Target, a bacterial cold-shock protein: MAERETGTVKWFSNEKGYGFIVAEERDEDLFVHYSEIDADGFKSLEENDRVEFSVGHTDKGPNAQEVRVIG

Starting binder, a 119-residue nanobody (VHH): QLQLVESGGGLVQAGGSLRLSCTASGRVDDMGWFRQGPGKEREFVALILEDDGKTYYADSVKGRFTISRDNAKNTLYLQMNSLKSEDTAVYYCAAFIIDPDYGYVYMYWGKGTRVTVSS

Co-folded model of the target and the binder:
Amino acid sequence: MAERETGTVKWFSNEKGYGFIVAEERDEDLFVHYSEIDADGFKSLEENDRVEFSVGHTDKGPNAQEVRVIG
Amino acid sequence: QLQLVESGGGLVQAGGSLRLSCTASGRVDDMGWFRQGPGKEREFVALILEDDGKTYYADSVKGRFTISRDNAKNTLYLQMNSLKSEDTAVYYCAAFIIDPDYGYVYMYWGKGTRVTVSS
């Protein structure tokens, strides 16, 4: 069962389709691609959104997966 | 095709400084630095945006590291001050190429440059 973590969007560009999330429990920044945003319509994040996500492990390093805005 | 060549790594005592450089062989959009310490996964260090020059830093380096870019030389820099043993890592230059359809964000890596901070 994938562990969910919480964090805050540090930066995200809807035009560029990527950004970074500060993971509260890891004290590190995680890459997020727009395709990982779990939303019912437009896949977007705003700076300072509170999110929950799973951490994936890729050949490019860890990333945030299945990202959902909470709160 | 796209090549990223880092330089500037080496051995330095805690409290010291180093400046890393990375030259890109072709056009790139955003650029940044990542690092991989012993027994750790690669982690984000700093990013500078191509369009407005805005910078972002990992909390662990904020205030100590400064990212900058010379577009005329197609070169990225990382000024690292007040170095700590925790900064020991291979530092990787990263470049992003962004397709207008943003579903095509390609990330490229250099081969890395080793930084060792001794106490």

The site lay mainly on the target's β-strands, which exposed the aromatic residues Trp11, Tyr18, Phe20, Phe31 and His33. Charged target residues bordered this patch, including Lys10 on a strand and Glu15, Lys16 and Lys60 in loops. The starting nanobody covered the aromatic surface with side chains such as Phe44, Leu47, Leu49, Tyr56, Phe96 and Met107, while its Asp30 and Asp51 formed salt bridges with target Lys16.

Numbering is sequential along each chain and follows no antibody scheme. All structures and outcomes were computed rather than measured, with each effect taken from a comparison of predicted interfaces. Each design was compared with its parent sequence, the best one up to that point.

## Design 1: Y56L

The model suggested that Y56L left affinity for the target much higher than before. Binder Tyr56 had packed against target Trp11 and hydrogen-bonded to it, whereas leucine kept only the packing. Elsewhere, binder Leu47 gained contact with target Tyr18, and binder Asp59 formed a salt bridge with target Lys10. A purely nonpolar side chain may have let the surfaces settle together better. Y56L was carried forward.

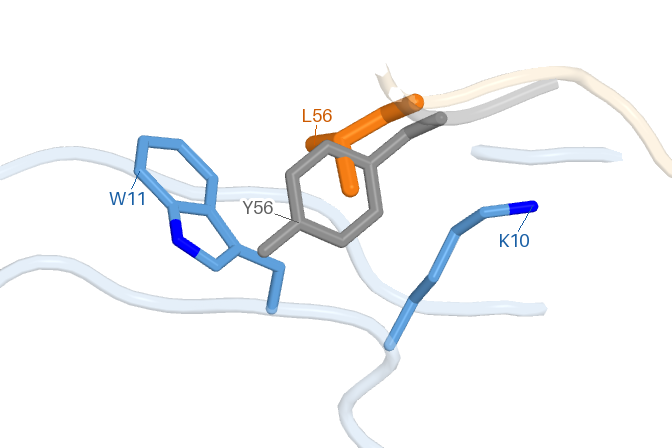
Y56L beside target Lys10 and Trp11, with the old side chain in gray, the new one in orange and target residues in blue. Only one of the repeated predictions is pictured each time, with dashes for its possible hydrogen bonds; some don't hold up in repeat predictions, and the text doesn't count them.

## Design 2: L56Y and M107R

For this binder, L56Y with M107R was predicted to hinder binding greatly. Arg107 kept methionine's contact with target Phe31 and added packing and a backbone hydrogen bond to target Lys60. Tyr56 still met target Trp11, but binder Leu47 lost target Tyr18. Undoing the previous substitution could account for the loss, although arginine's share was not isolated.

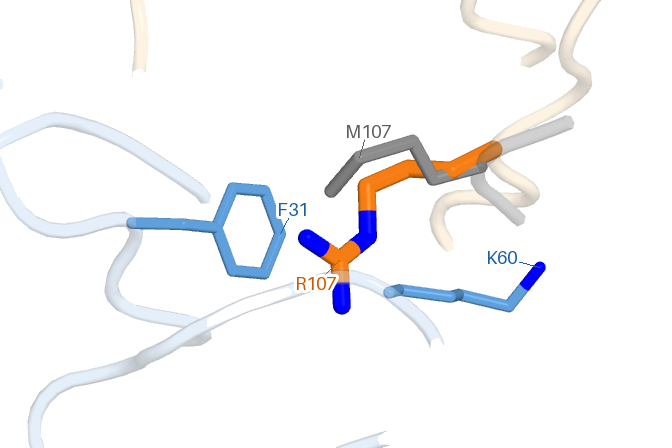
M107R with target Phe31 and Lys60.

## Design 3: L56Y and G103D

The modeled complex suggested that L56Y with G103D, versus the parent sequence, loosened binding considerably. Position 103 exchanged a backbone hydrogen bond to target His33 for packing and a hydrogen bond with target Tyr34. Despite new polar contacts elsewhere, binder Leu47 again lost target Tyr18, which pointed to the restored tyrosine as a shared liability.

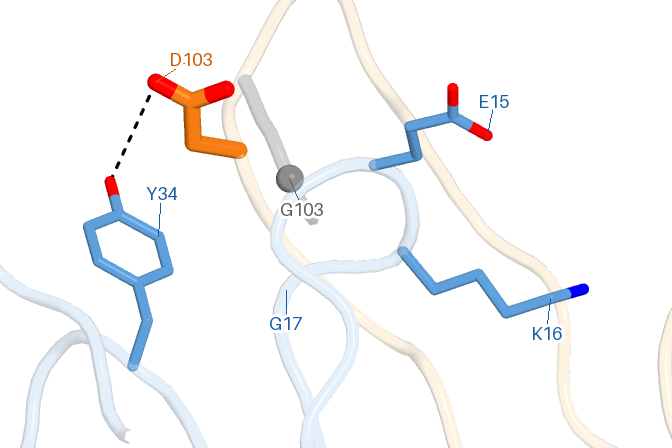
G103D with target Glu15, Lys16, Gly17 and Tyr34.

## Design 4: P100Y and Y104D

Together, P100Y and Y104D left predicted affinity higher than before. Binder Pro100 had made no stable contact, whereas the larger tyrosine lay against target Glu15 and Lys16. Position 104 only grazed target His33 before and after. The added loop packing was the likelier explanation, but neither substitution was tested alone. Both entered the parent sequence.

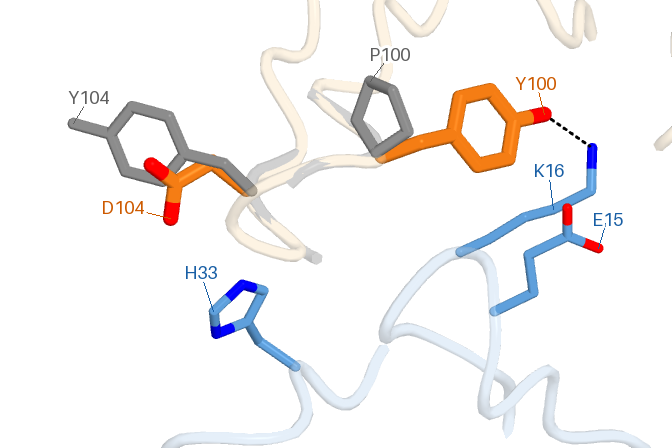
P100Y and Y104D with target Glu15, Lys16 and His33.

## Design 5: D51Y and K54Y

D51Y with K54Y strongly hindered binding in the model. Replacing binder Asp51 removed its salt bridge to target Lys16, and the tyrosine found no lasting partner. Position 54 remained at the margin of target Trp11. The binder also shifted, and its Tyr100 lost target Glu15, consistent with the charge pair having helped to position it.

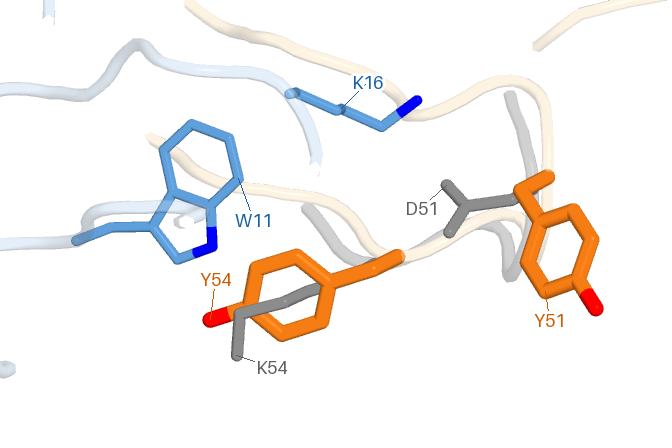
D51Y and K54Y with target Trp11 and Lys16.

## Design 6: L49M and M107I

Relative to the parent sequence, L49M with M107I tightened binding in the modeled complex. Met49 packed against target Trp11 as leucine had, while Ile107 kept target Phe31 and also reached target Lys60. Binder Lys54 gained packing with target Trp11, and binder Glu41 paired with target Arg26. A better nonpolar fit may have outweighed the new proximity of binder Asp51 to the like-charged target Glu15. Both substitutions were carried forward, their separate effects unresolved.

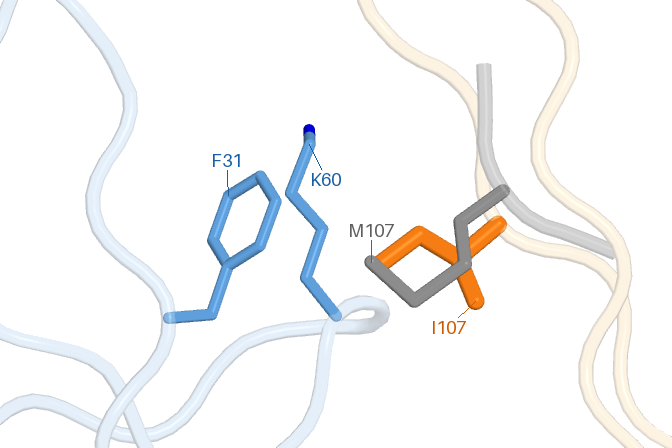
M107I with target Phe31 and Lys60.

## Design 7: D30Y and I107Y

The model suggested that D30Y with I107Y left affinity far lower. The binder could not be placed reliably, so its new contacts were unknown. In the parent sequence, Asp30 had formed a salt bridge with target Lys16 and a hydrogen bond with target Tyr18, and Ile107 had rested on target Phe31 and Lys60. Lost charge, added bulk or both could have been responsible.

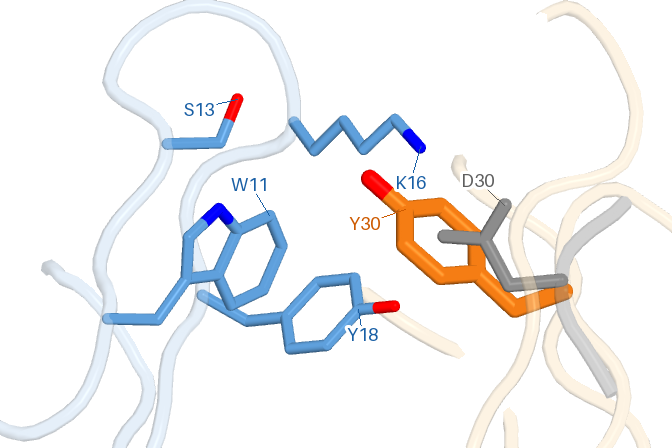
D30Y laid onto the earlier design's pose, with target Trp11, Ser13, Lys16 and Tyr18.

## Design 8: L47D

L47D was predicted to hinder binding severely. Binder Leu47 had packed against target Tyr18, and the variant gave no dependable binding arrangement. Burying a carboxylate against the aromatic patch probably carried a desolvation cost as well as removing nonpolar packing.

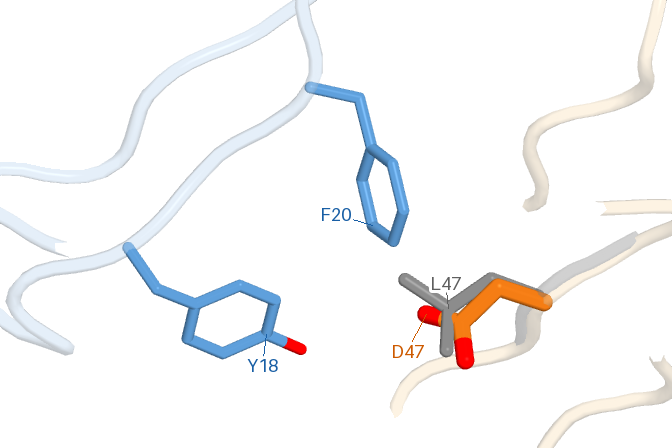
L47D laid onto the earlier design's pose, with target Tyr18 and Phe20.

## Design 9: G103D

The modeled complex suggested that G103D alone did not appreciably change binding. Asp103 kept the backbone hydrogen bond to target His33 and added packing with target Tyr34. Binder Asp104 gained a salt bridge to target Lys60, while binder Asp30 lost its packing against target Lys16. The substitution was not retained, but its neutrality here further implicated L56Y in design 3.

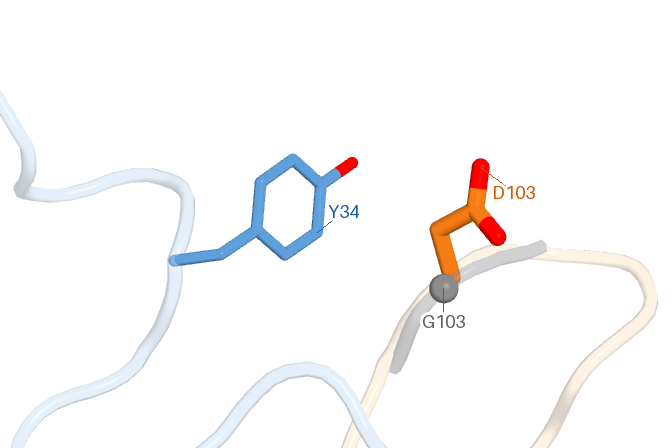
G103D with target Tyr34.

## Design 10: Y102L and G103D

Y102L with G103D left predicted affinity about where it was. Binder Tyr102 had only brushed target Tyr34, so little seemed to be lost when leucine made no persistent contact. Asp103 again added packing with target Tyr34 without evident benefit. The parent sequence was kept.

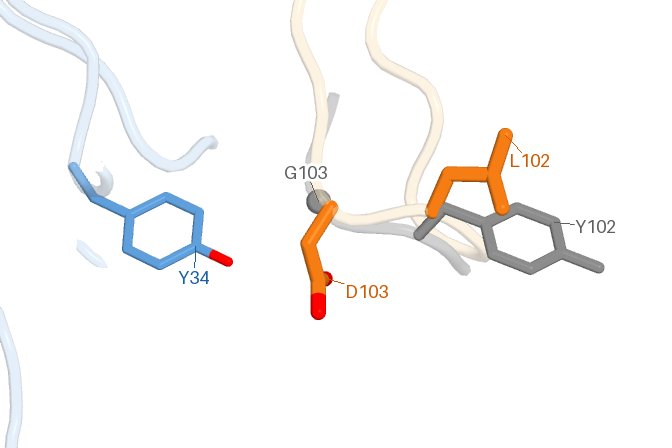
G103D and Y102L with target Tyr34.

## Design 11: D30E

For this binder, D30E was predicted to hinder binding greatly. Glutamate preserved the charge, yet no reliable complex emerged. Its extra methylene may have disrupted the geometry that let binder Asp30 engage target Lys16 and Tyr18 together.

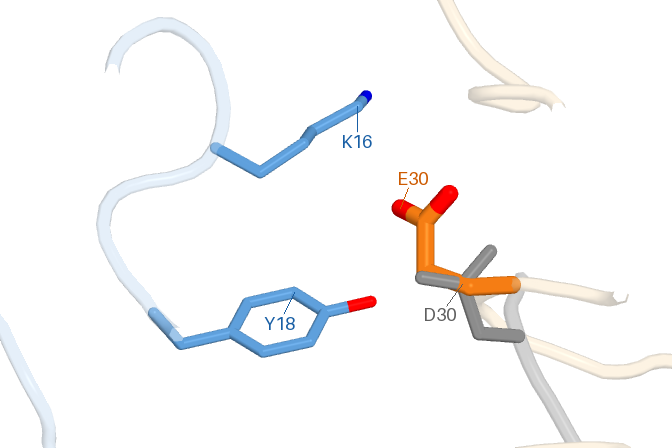
D30E with target Lys16 and Tyr18.

## Design 12: Y106F

Against the parent sequence, Y106F made essentially no change to modeled binding. Neither side chain contacted the target consistently, so the hydroxyl presumably had little role at the interface. The substitution was not adopted.

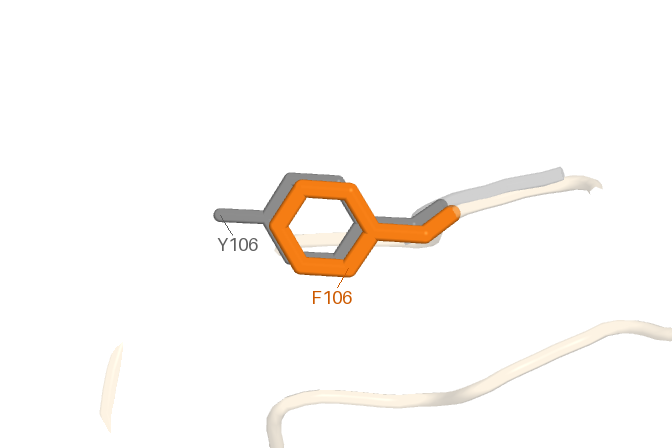
Y106F, with no target residue close enough to be drawn.

## Design 13: L56F and I107A

The model suggested that L56F with I107A left affinity much lower than before. Leu56 had covered target Trp11, and Ile107 target Phe31 and Lys60, but the variant's placement was too uncertain to assign contacts. Alanine may have left a gap over target Phe31, although this design alone could not separate the substitutions.

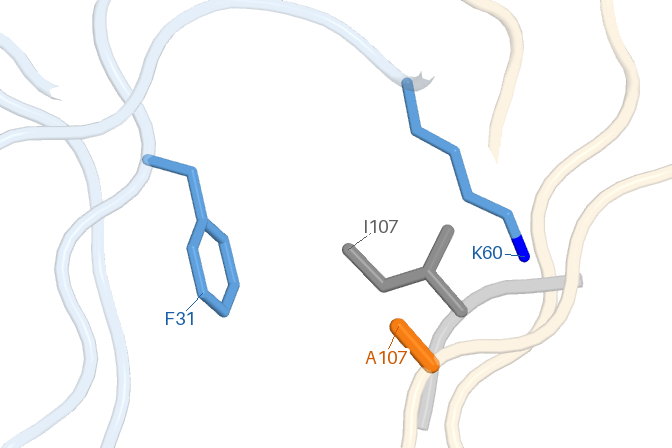
I107A with target Phe31 and Lys60.

## Design 14: Y102L

Y102L alone was predicted to be binding-neutral. Leucine, like tyrosine, made only glancing contact with target Tyr34, as expected of a peripheral position. Binder Trp109 lost its packing with target Lys60 at no apparent cost. The parent sequence stood.

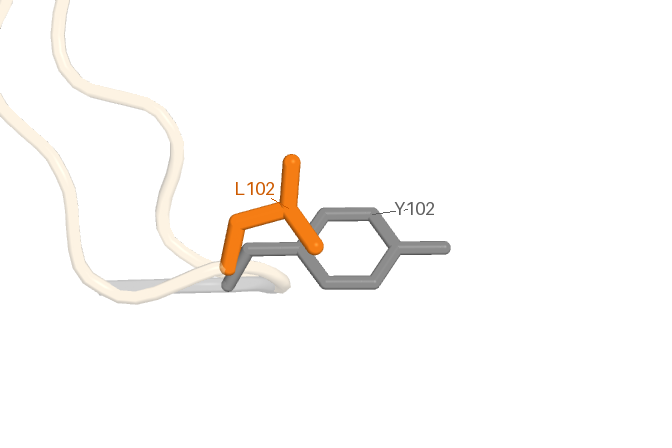
Y102L, with no target residue near enough to be shown.

## Design 15: L56F and Y102F

The modeled complex suggested that L56F with Y102F scarcely changed binding, and neither was kept. Phe56 maintained packing with target Trp11, and Phe102 stayed at the edge of target Tyr34. Binder Leu47 gained contact with target Trp11 as binder Lys54 lost it, and binder Asp59 lost its salt bridge to target Lys10.

Tolerance of phenylalanine implied that tyrosine's drawback at position 56 was its hydroxyl rather than its ring. It also made I107A the likelier cause of the loss in design 13.

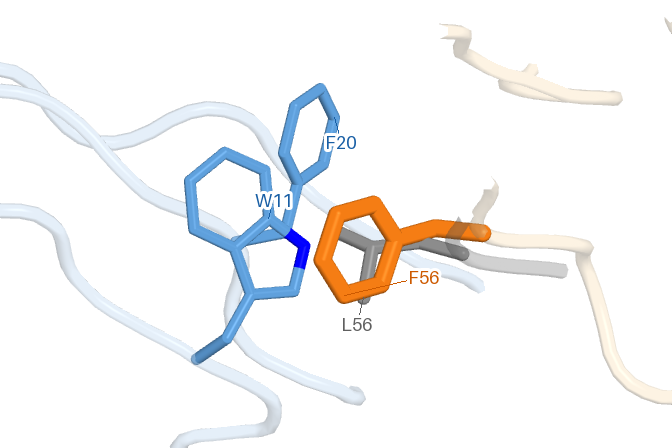
L56F with target Trp11 and Phe20.

## Design 16: F96H

F96H left computed affinity far below that of the parent sequence. Binder Phe96 had packed against target Tyr18 and Phe31, and no trustworthy placement was found with histidine. The smaller, more polar ring was probably a poor match for these aromatic neighbors.

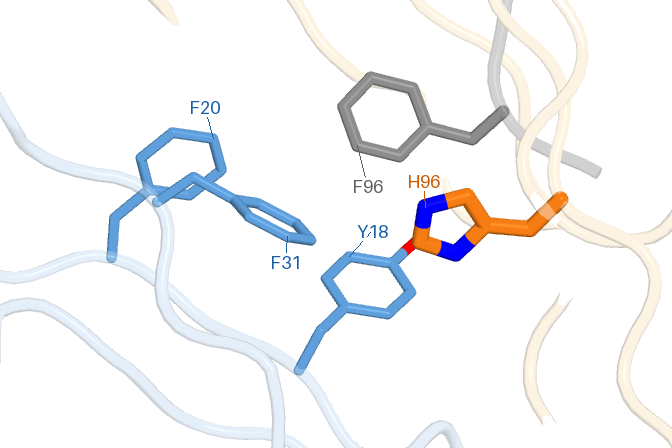
F96H with target Tyr18, Phe20 and Phe31.

## Design 17: D30K

D30K severely hindered predicted binding, and the complex could not be modeled with confidence. In the parent arrangement, lysine would have replaced the salt bridge to target Lys16 with repulsion and probably disturbed the hydrogen bond to target Tyr18. Together with D30E, this suggested that both charge and length mattered.

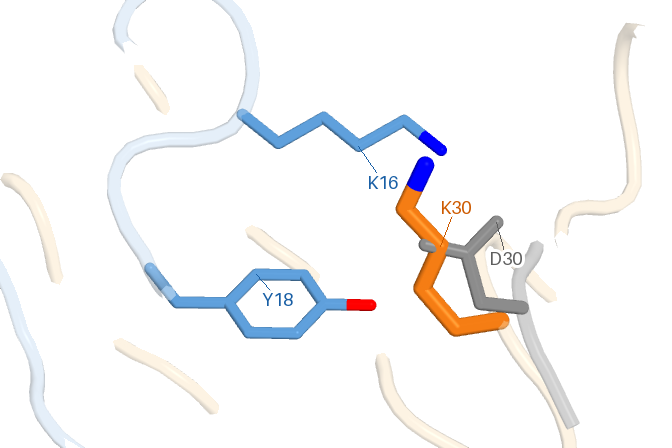
D30K laid onto the earlier design's pose, with target Lys16 and Tyr18.

## Design 18: L56Y and F96M

Versus the parent sequence, L56Y with F96M loosened modeled binding considerably. Tyr56 still met target Trp11, and Met96 still met target Tyr18 and Phe31. Nearby packing rearranged, but the contacts did not explain so large a loss. The result matched earlier returns to Tyr56, leaving methionine's contribution uncertain.

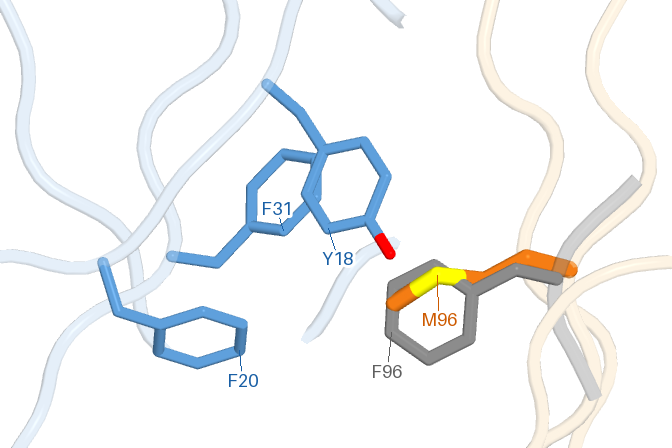
F96M with target Tyr18, Phe20 and Phe31.

## Design 19: F96L

The model suggested that F96L left affinity lower than before, though less drastically than F96H. Leu96 kept contact with target Tyr18 but lost target Phe31. Leucine apparently supplied the nonpolar character without the breadth to span both rings.

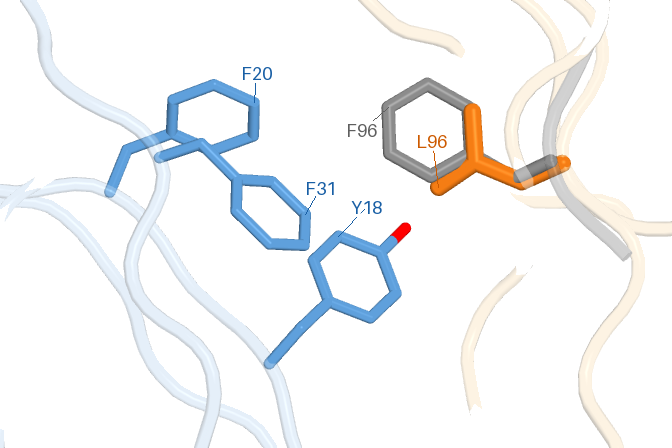
F96L with target Tyr18, Phe20 and Phe31.

## Final sequence and site preferences

The best design overall was design 6, which carried L49M, Y56L, P100Y, Y104D and M107I and was predicted to bind far better than the starting nanobody.

Final sequence: QLQLVESGGGLVQAGGSLRLSCTASGRVDDMGWFRQGPGKEREFVALIMEDDGKTLYADSVKGRFTISRDNAKNTLYLQMNSLKSEDTAVYYCAAFIIDYDYGDVYIYWGKGTRVTVSS

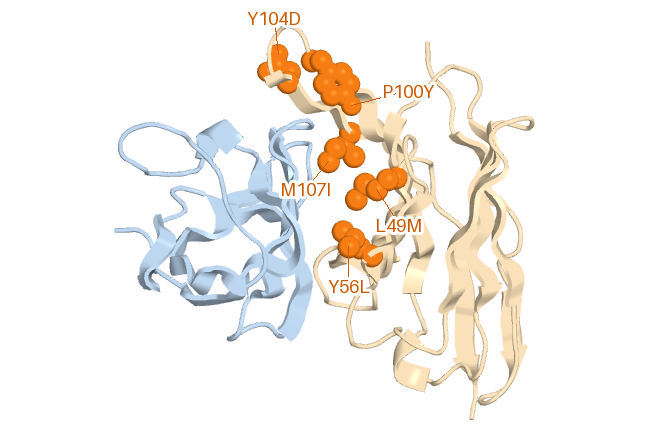
The whole final complex, with the target in pale blue, the binder in pale orange and side chains that differ from the start as orange spheres.

The predictions favored a nonpolar binder surface over the target's aromatic patch. Leucine, or apparently phenylalanine, suited position 56 against target Trp11, Leu47 covered target Tyr18, and Phe96 spanned target Tyr18 and Phe31. Met49 against target Trp11 and Ile107 against target Phe31 and Lys60 were favored as a pair.

At the rim, the predictions favored surrounding target Lys16 with aspartate at binder position 30, probably an acid at 51, and the packing of Tyr100, which was introduced together with Asp104. The substitutions tried at binder positions 102, 103 and 106 appeared to offer little, even when they added contacts.

The predictions argued against tyrosine at binder position 56, an acid at 47, a smaller or more polar residue at 96, and even conservative replacement of Asp30. Alanine, arginine and tyrosine at 107 also appeared only in much poorer designs, although each was accompanied by another substitution.